The target was endoribonuclease YbeY from a candidate division TA06 bacterium, possibly a single domain of the protein. Its binding site spanned several beta strands and the neighbouring helices and loops, and mixed aromatic, aliphatic and charged side chains.

Target sequence: MEIYVKGLPEKCGVKPGDVKQIARHVLTKEEVDCELAVIFVDDAAMSDLNHQYTKREGTTDVLAFSAREGKDSEYSGHVLGDVFVSLDRAREQAKELGHSFRRELLFLVLHGLLHLLGYDHKSMPKKIERLEKELAILPIRNKSRSRRKM

The starting design was a 93-residue minibinder that met this site mainly through its own strands and loops.

Starting sequence: GFTVTYRETDVFREFTITSDDGFQFFAMVFDDDDDDDDDRRKRLRLKVRRVDDDDPGPVSIVLSASLPADATVAEALAVALRQARAVEARLLQ

Co-folded model of the target and the binder:
């Protein structure tokens, strides 16, 4: 497994190792050996990526691009995909939801990884809840809150 | 041919490569440097979508490549263009 983590600020409460641990856990449980990247960006970069890749205006909290969605049956090898996370949106959502910035960042990482693996909105909440318990690194979530689309 | 634009952030560099045959490629380059060793390399991630007159298609990841740690912007672009050309040829089949 090759997991690249870029763009984390020094004082956000999350280290690249935390993100890699989550990704390794999920990939091992899904029996997937792959390469992926998790890239943290500000809203300016996220807005540009969102417009450039999806033609939508404005920022979003997570943007995920899966190799499994391509028409190439080989995936050109080992790559699963890329996840982009907005630091600014995560900070705002943490305040709105009443939990730490660390908690929100790790939640968004998990959400993005599940999107790479092809989970949809119907199956994702239960899967996230189970993974959060297994990882023991995320506090208990309020299950009634929904996630914004990517 | 290809038309190329370029952008750079604190985290990555990206070339947008638009082909005459209805494809658009995004070649993102970032440092592969979780280890503090002498041979810190760069990672190039290539994504593609189809572009038609009415609506662009979804973006798909098509490959990943390693670049030398000291790869210049020009050297990264050369790799990106070579990879984009190879992928386009396969997709036109």
């Amino acid at each position: 497994m090759e997991i690249y983590v870029k763009g984390l600020p020094e004082k956000c409460g999350v280290k690249p190792g935390d993100v890699k641990q989550i990704a390794r856990h999920v990939l091992t449980k899904e029996e997937v050996d792959c390469e992926l990247a998790v890239i943290f960006v500000d809203d300016a970069a996220m807005s540009d990526l969102n417009h450039q890749y999806t033609k939508r205006e404005g920022t979003t909290d997570v943007l995920a691009f899966s190799a499994r969605e391509g028409k190439d049956s080989e995936y050109s090898g080992h790559v699963l995909g890329d996840v982009f996370v907005s630091l600014d949106r995560a900070r705002e959502q943490a305040k709105e939801l009443g939990h730490s910035f660390r908690r929100e960042l790790l939640f968004l990482v998990l959400h993005g990884l599940l999107h790479l693996l092809g989970y949809d909105h119907k199956s994702m909440p239960k899967k996230i809840e189970r993974l959060e318990k297994e990882l023991a690194i995320l506090p208990i979530r309020n299950k009634s809150r929904s996630r914004r689309k990517m | 041919g290809f038309t190329v634009t370029y952008r750079e952030t604190d985290v990555f560099r990206e070339f947008t490569i638009t082909s005459d045959d209805g494809f658009q490629f995004f070649a993102m380059v970032f440092d592969d440097d979780d280890d503090d060793d002498d041979d810190r390399r760069k990672r190039l991630r290539l994504k593609v979508r189809r572009v038609d007159d009415d609506d662009p298609g979804p973006v798909s990841i098509v490959l990943s490549a390693s670049l030398p740690a000291d790869a210049t912007v020009a050297e990264a672009l050369a790799v990106a263009l070579r990879q984009a050309r190879a992928v386009e040829a396969r997709l036109l089949q």

All structures and effects on binding described here came from a model that predicts structures, and none was measured in the laboratory. Each round applied one or two substitutions to the working design, the best design up to that point.

Round 1 changed binder Arg43 to Met in strand 4, and the ranking stayed about the same. Methionine still lay against target Tyr4 but could not reproduce arginine's hydrogen bond to it, which suggested that the bond was dispensable. The substitution was not kept.

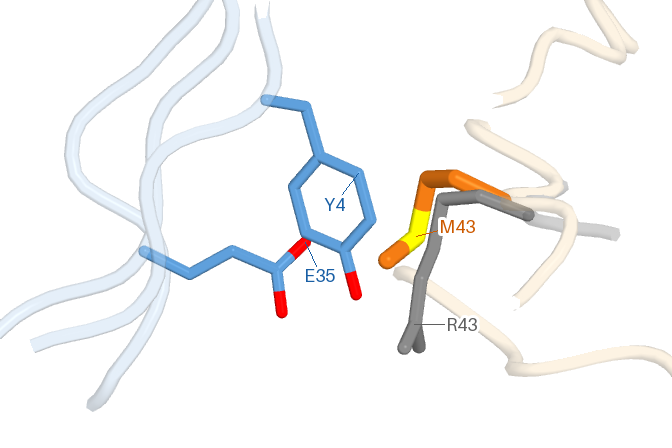
Arg43 to Met beside target Tyr4 and Glu35, with the old side chain in gray, the new one in orange and target residues in blue. Each close-up shows one of several predicted models, with close polar atoms joined by dashes; the text follows the consensus of the predictions, so the two can differ.

Round 2 combined Phe30 to Tyr in strand 3 with Arg45 to Gln in strand 4, and ranked lower. Tyrosine stayed against target Lys6 and Ile39 but traded Tyr4 for Ala37. Glutamine replaced salt bridges to target Glu35 and Asp82 with a neutral hydrogen bond to Asp82. Either change could have been responsible, and both were dropped.

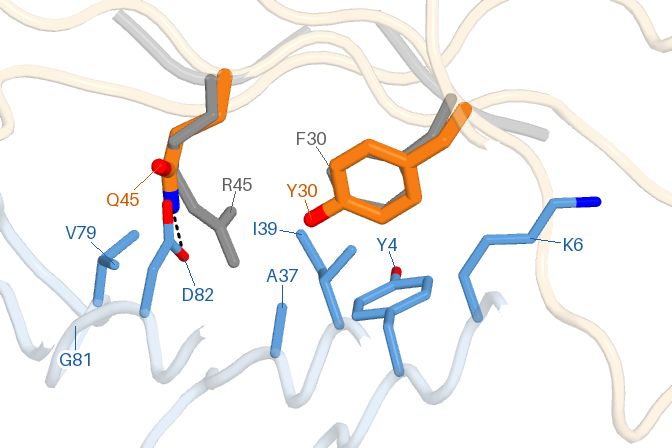
Phe30 to Tyr and Arg45 to Gln, with target Tyr4, Lys6, Ala37, Ile39 and Asp82.

In round 3, Val11 to Leu in a loop and Arg90 to Tyr in the helix left predicted binding essentially unchanged. Leucine reached target Val41 in place of Lys6, and tyrosine met target Asp72 and Tyr75, where arginine had lacked a stable partner. Losses elsewhere, including binder Phe12's contact with target Leu49, may have offset these gains. Neither substitution was retained.

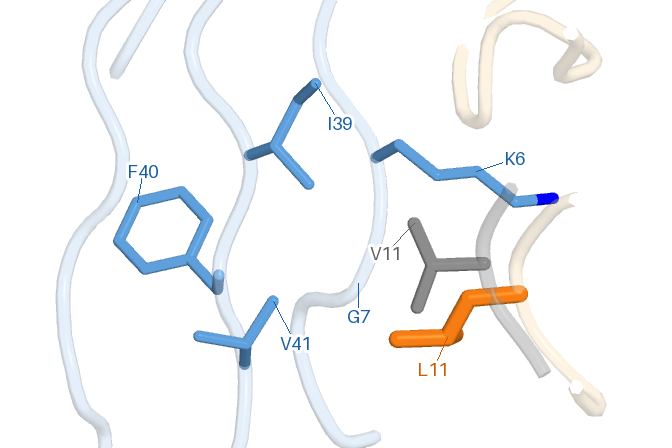
Val11 to Leu near target Lys6, Gly7 and Val41.

Round 4 introduced Ile61 to Thr in strand 5, which was predicted to improve binding. Isoleucine had rested against target Phe65, Ala67, Val79 and Gly81. Threonine kept the latter two contacts and hydrogen-bonded to target Asp82 and the Phe65 backbone, while binder Arg45 gained contacts with target Leu36, Ala37 and Gly81. Its smaller size, its hydroxyl or both may have suited this partly polar patch. Thr61 entered the working design.

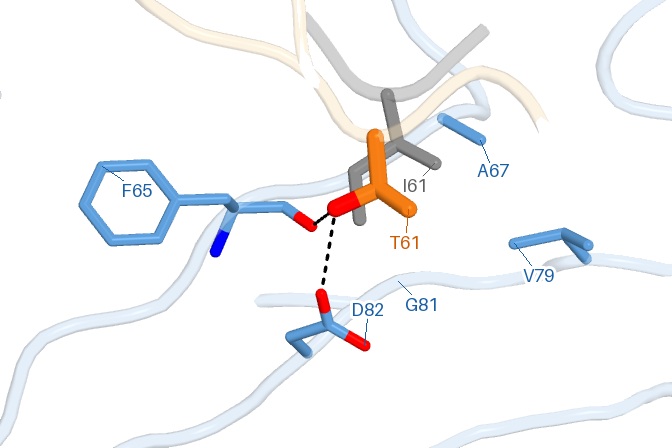
Ile61 to Thr among target Phe65, Ala67, Val79, Gly81 and Asp82.

Glu14 to Met in strand 2, tested in round 5, ranked level with the working design. A hydrogen bond to target Tyr53 was lost, while methionine lay along both Gln52 and Tyr53, apparently an even exchange. The binder kept Glu14.

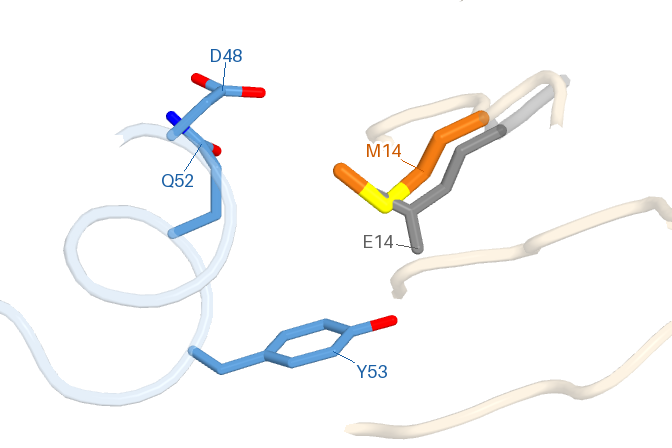
Glu14 to Met beside target Asp48, Gln52 and Tyr53.

Round 6 changed Leu91 to Phe in the helix, with little effect on the ranking. The side chain moved from target Asp72 to Tyr75, so the larger ring merely swapped partners. It was not carried forward.

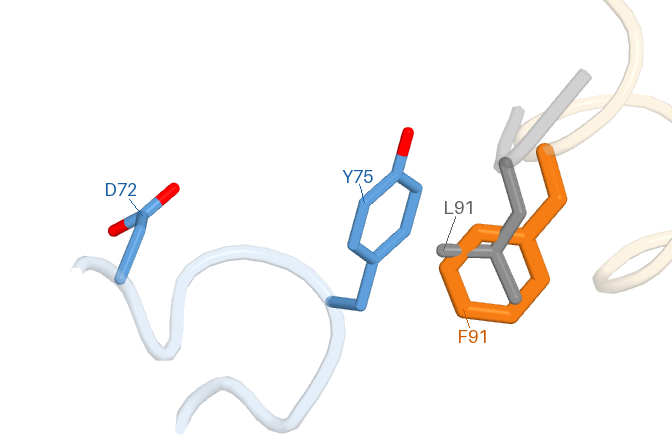
Leu91 to Phe with target Asp72 and Tyr75.

Round 7 paired Phe30 to Gln with Arg45 to Tyr and ranked far lower. Lacking a broad aromatic face, glutamine lost target Tyr4 and Lys6 and touched only Ile39. Tyrosine met target Ala37 and hydrogen-bonded to Glu35, but arginine's salt bridges were gone, along with all contact from this position to Asp82. The two effects could not be separated, and the pair was discarded.

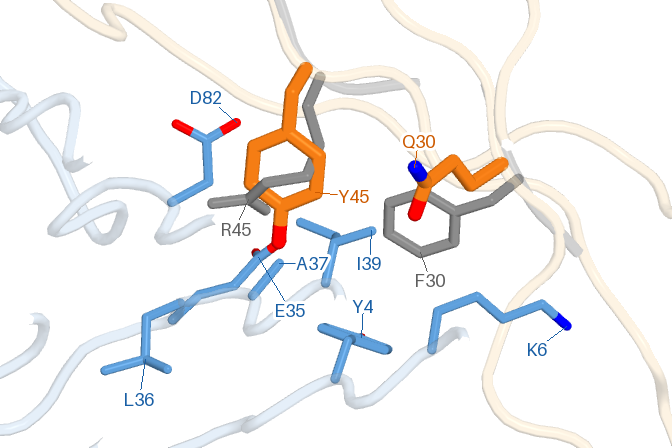
Phe30 to Gln and Arg45 to Tyr, with target Tyr4, Lys6, Glu35, Ala37, Ile39 and Asp82.

In round 8, Arg49 to Phe in strand 4 together with Thr61 to Arg was predicted to impair binding severely. Phenylalanine gave up hydrogen bonds to the backbone of target Gln52 and Tyr53 and sat against Phe65 and Asp82, while the new arginine touched only target Val79. The binder shifted on the target, losing Glu14's bond to target Tyr53. A long side chain may not have fitted at position 61, although neither change was tested alone. Both were rejected.

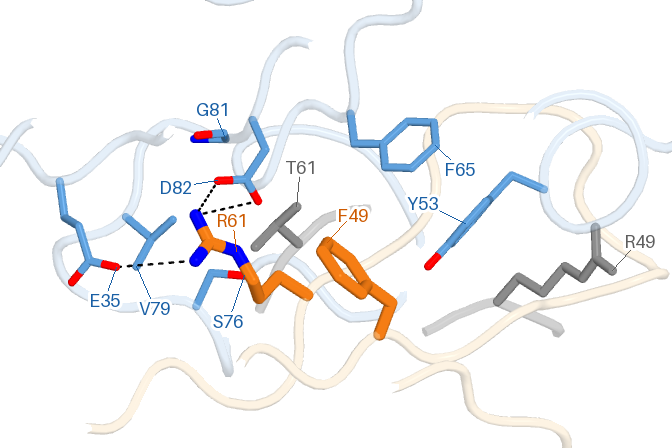
Arg49 to Phe and Thr61 to Arg, with target Tyr53, Phe65, Val79 and Asp82.

Round 9 changed Gln24 to Gly in strand 3, and the design ranked lower. Neither residue made lasting contact with the target, so the contacts offered no explanation. Glycine generally destabilizes beta strands and may have weakened the binder's sheet. Gln24 stayed.

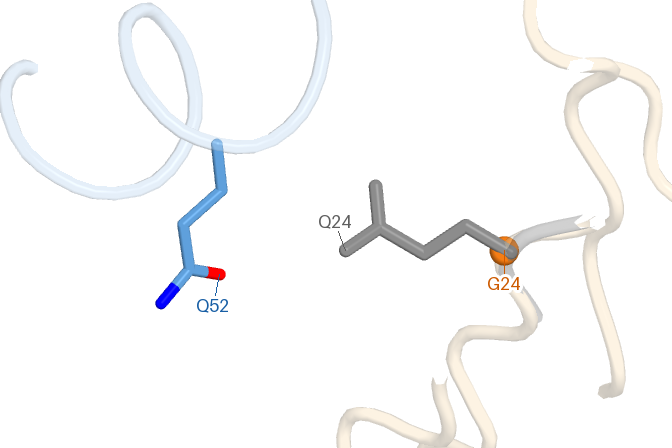
Gln24 to Gly, shown with target Gln52.

Round 10 tested Arg45 to Phe, which ranked higher. The ring forfeited the salt bridges to target Glu35 and Asp82, yet preserved contact with Leu36, Ala37 and Asp82 and added Tyr4. Covering this strand surface with a nonpolar ring seemed to be worth more than pairing its charges. Loss of those salt bridges alone was therefore unlikely to explain rounds 2 and 7, which had placed more polar residues here and also replaced binder Phe30. Phe45 joined the working design.

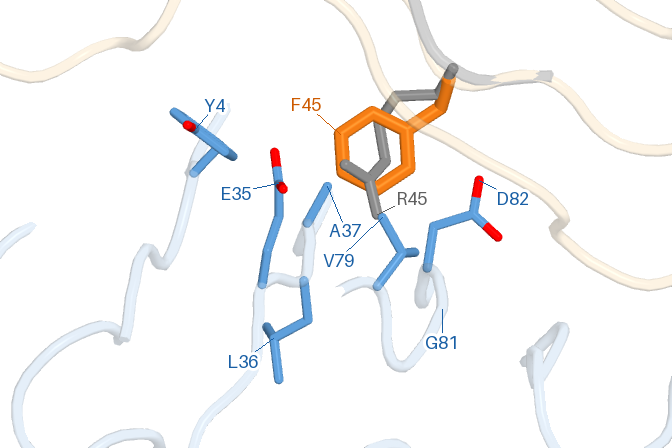
Arg45 to Phe among target Tyr4, Glu35, Leu36, Ala37 and Asp82.

In round 11, Thr61 to Val made no appreciable difference to predicted binding. Valine, similar in shape but without a hydroxyl, lost the hydrogen bonds to target Phe65 and Asp82 and nestled against Phe65, Val79 and Gly81. With binder Phe45 present, compact size thus appeared to matter more here than hydrogen bonding. Thr61 was retained.

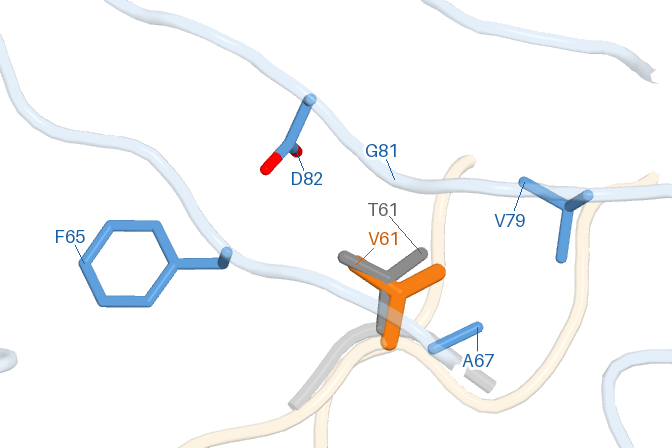
Thr61 to Val beside target Phe65, Val79, Gly81 and Asp82.

Arg43 to Trp, in round 12, ranked about the same as the working design and was set aside. Tryptophan leaned on target Tyr4 without the salt bridge that arginine by then made to target Glu35. As with methionine, the positive charge seemed unnecessary, and extra bulk brought no evident benefit.

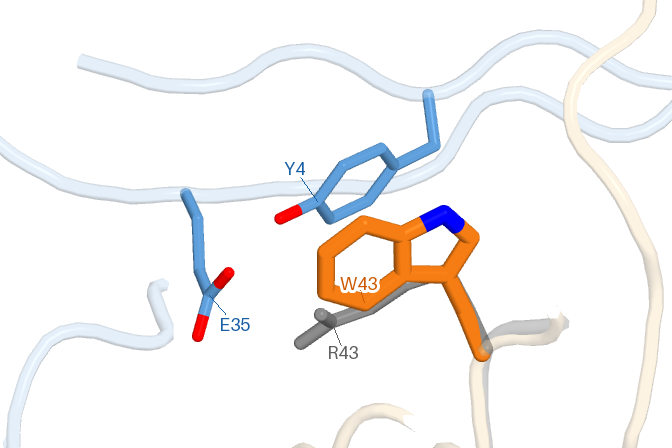
Arg43 to Trp with target Tyr4 and Glu35.

Round 13 changed Val11 to Thr, and the ranking held steady. Threonine kept contact with target Lys6 but lost Gly7. Taken with round 3, this suggested a loop position tolerant of modest changes in size and polarity. The binder kept Val11.

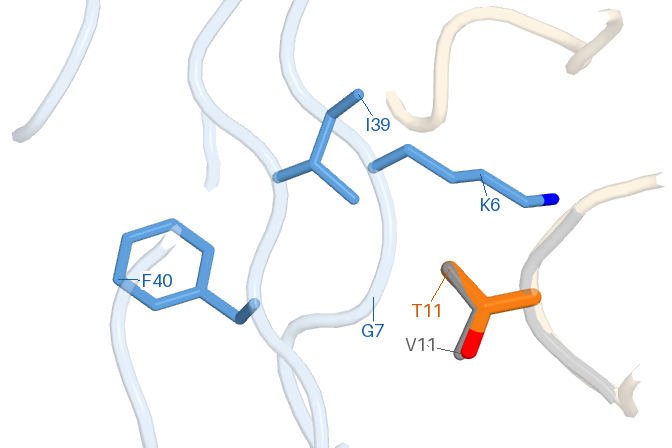
Val11 to Thr near target Lys6 and Gly7.

In round 14, Lys47 to Tyr in strand 4 was predicted to impair binding greatly. Both residues lay against target Tyr53, Phe65 and Asp82, but lysine's salt bridge to Asp82 became a neutral hydrogen bond. The charge was probably important, perhaps especially once binder Arg45 was no longer there to pair with the same carboxylate. Lys47 remained.

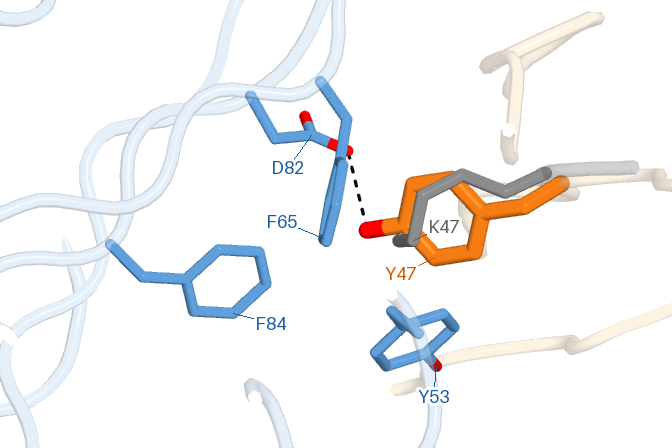
Lys47 to Tyr among target Tyr53, Phe65, Asp82 and Phe84.

Round 15 combined Lys42 to Leu and Arg43 to His, both in strand 4, and ranked higher. Position 42 had no consistent target contact before or after. Histidine stayed against target Tyr4 without the salt bridge to Glu35, and binder Phe45 extended its reach to target Glu35 and Val79. The same Phe45 contacts had appeared without benefit in round 11, so the interface did not clearly explain the gain, and an effect on the binder's own fold was possible. Both substitutions were carried forward, with neither credited alone.

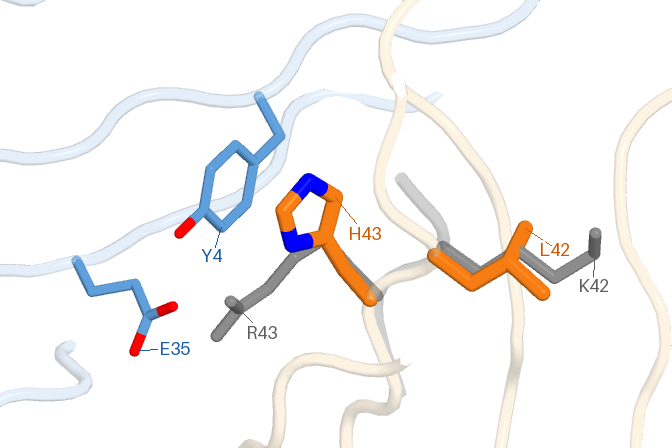
Lys42 to Leu and Arg43 to His, with target Tyr4 and Glu35.

Round 16 changed Phe26 to Gln in strand 3, which ranked lower. Phenylalanine had covered target Gln52 and Tyr53, whereas glutamine reached only Tyr53, and binder Lys47 fitted less closely against target Asp82. A flat ring probably suited this helical surface better than a flexible amide. The substitution was not adopted.

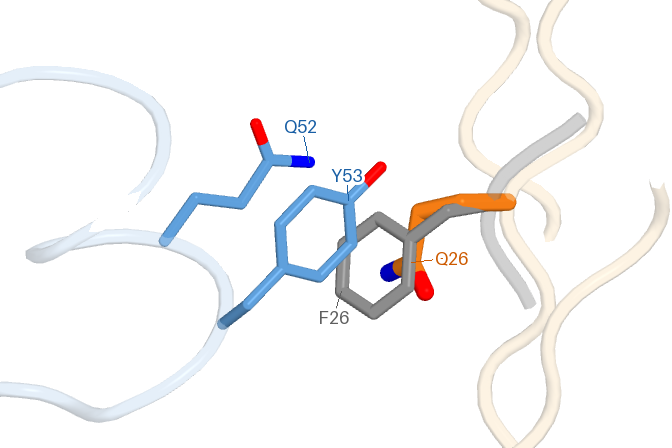
Phe26 to Gln beside target Gln52 and Tyr53.

The best design overall was that of round 15, carrying Lys42 to Leu, Arg43 to His, Arg45 to Phe and Ile61 to Thr. It ranked far higher than the starting design, and its interface was predicted with confidence.

Final sequence: GFTVTYRETDVFREFTITSDDGFQFFAMVFDDDDDDDDDRRLHLFLKVRRVDDDDPGPVSTVLSASLPADATVAEALAVALRQARAVEARLLQ

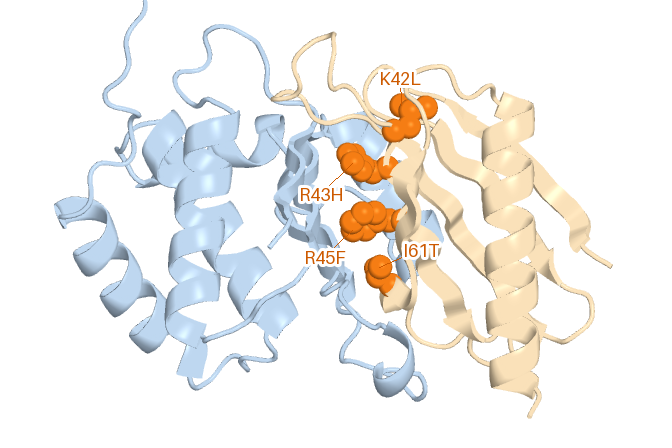
The whole final complex, with the target in pale blue, the binder in pale orange and side chains that differ from the start as orange spheres.

Overall, the predictions favored a binder sheet that combined aromatic coverage with a well-placed positive charge. This meant lysine at position 47 to pair with target Asp82, phenylalanine at 45 over target Tyr4, Leu36 and Ala37, and phenylalanine at 26 against target Gln52 and Tyr53. Binder position 61 was best served by a compact threonine or valine beside target Phe65 and Gly81. Evidence from paired substitutions alone supported keeping binder Phe30 and Arg49 and adopting Leu42 with His43, while the changes tried at positions 11, 14, 90 and 91 mattered little. The predictions argued against removing the charge at 47, replacing the ring at 26 with a polar amide, putting glycine in the strand at 24 and, less certainly, placing a long charged side chain at 61.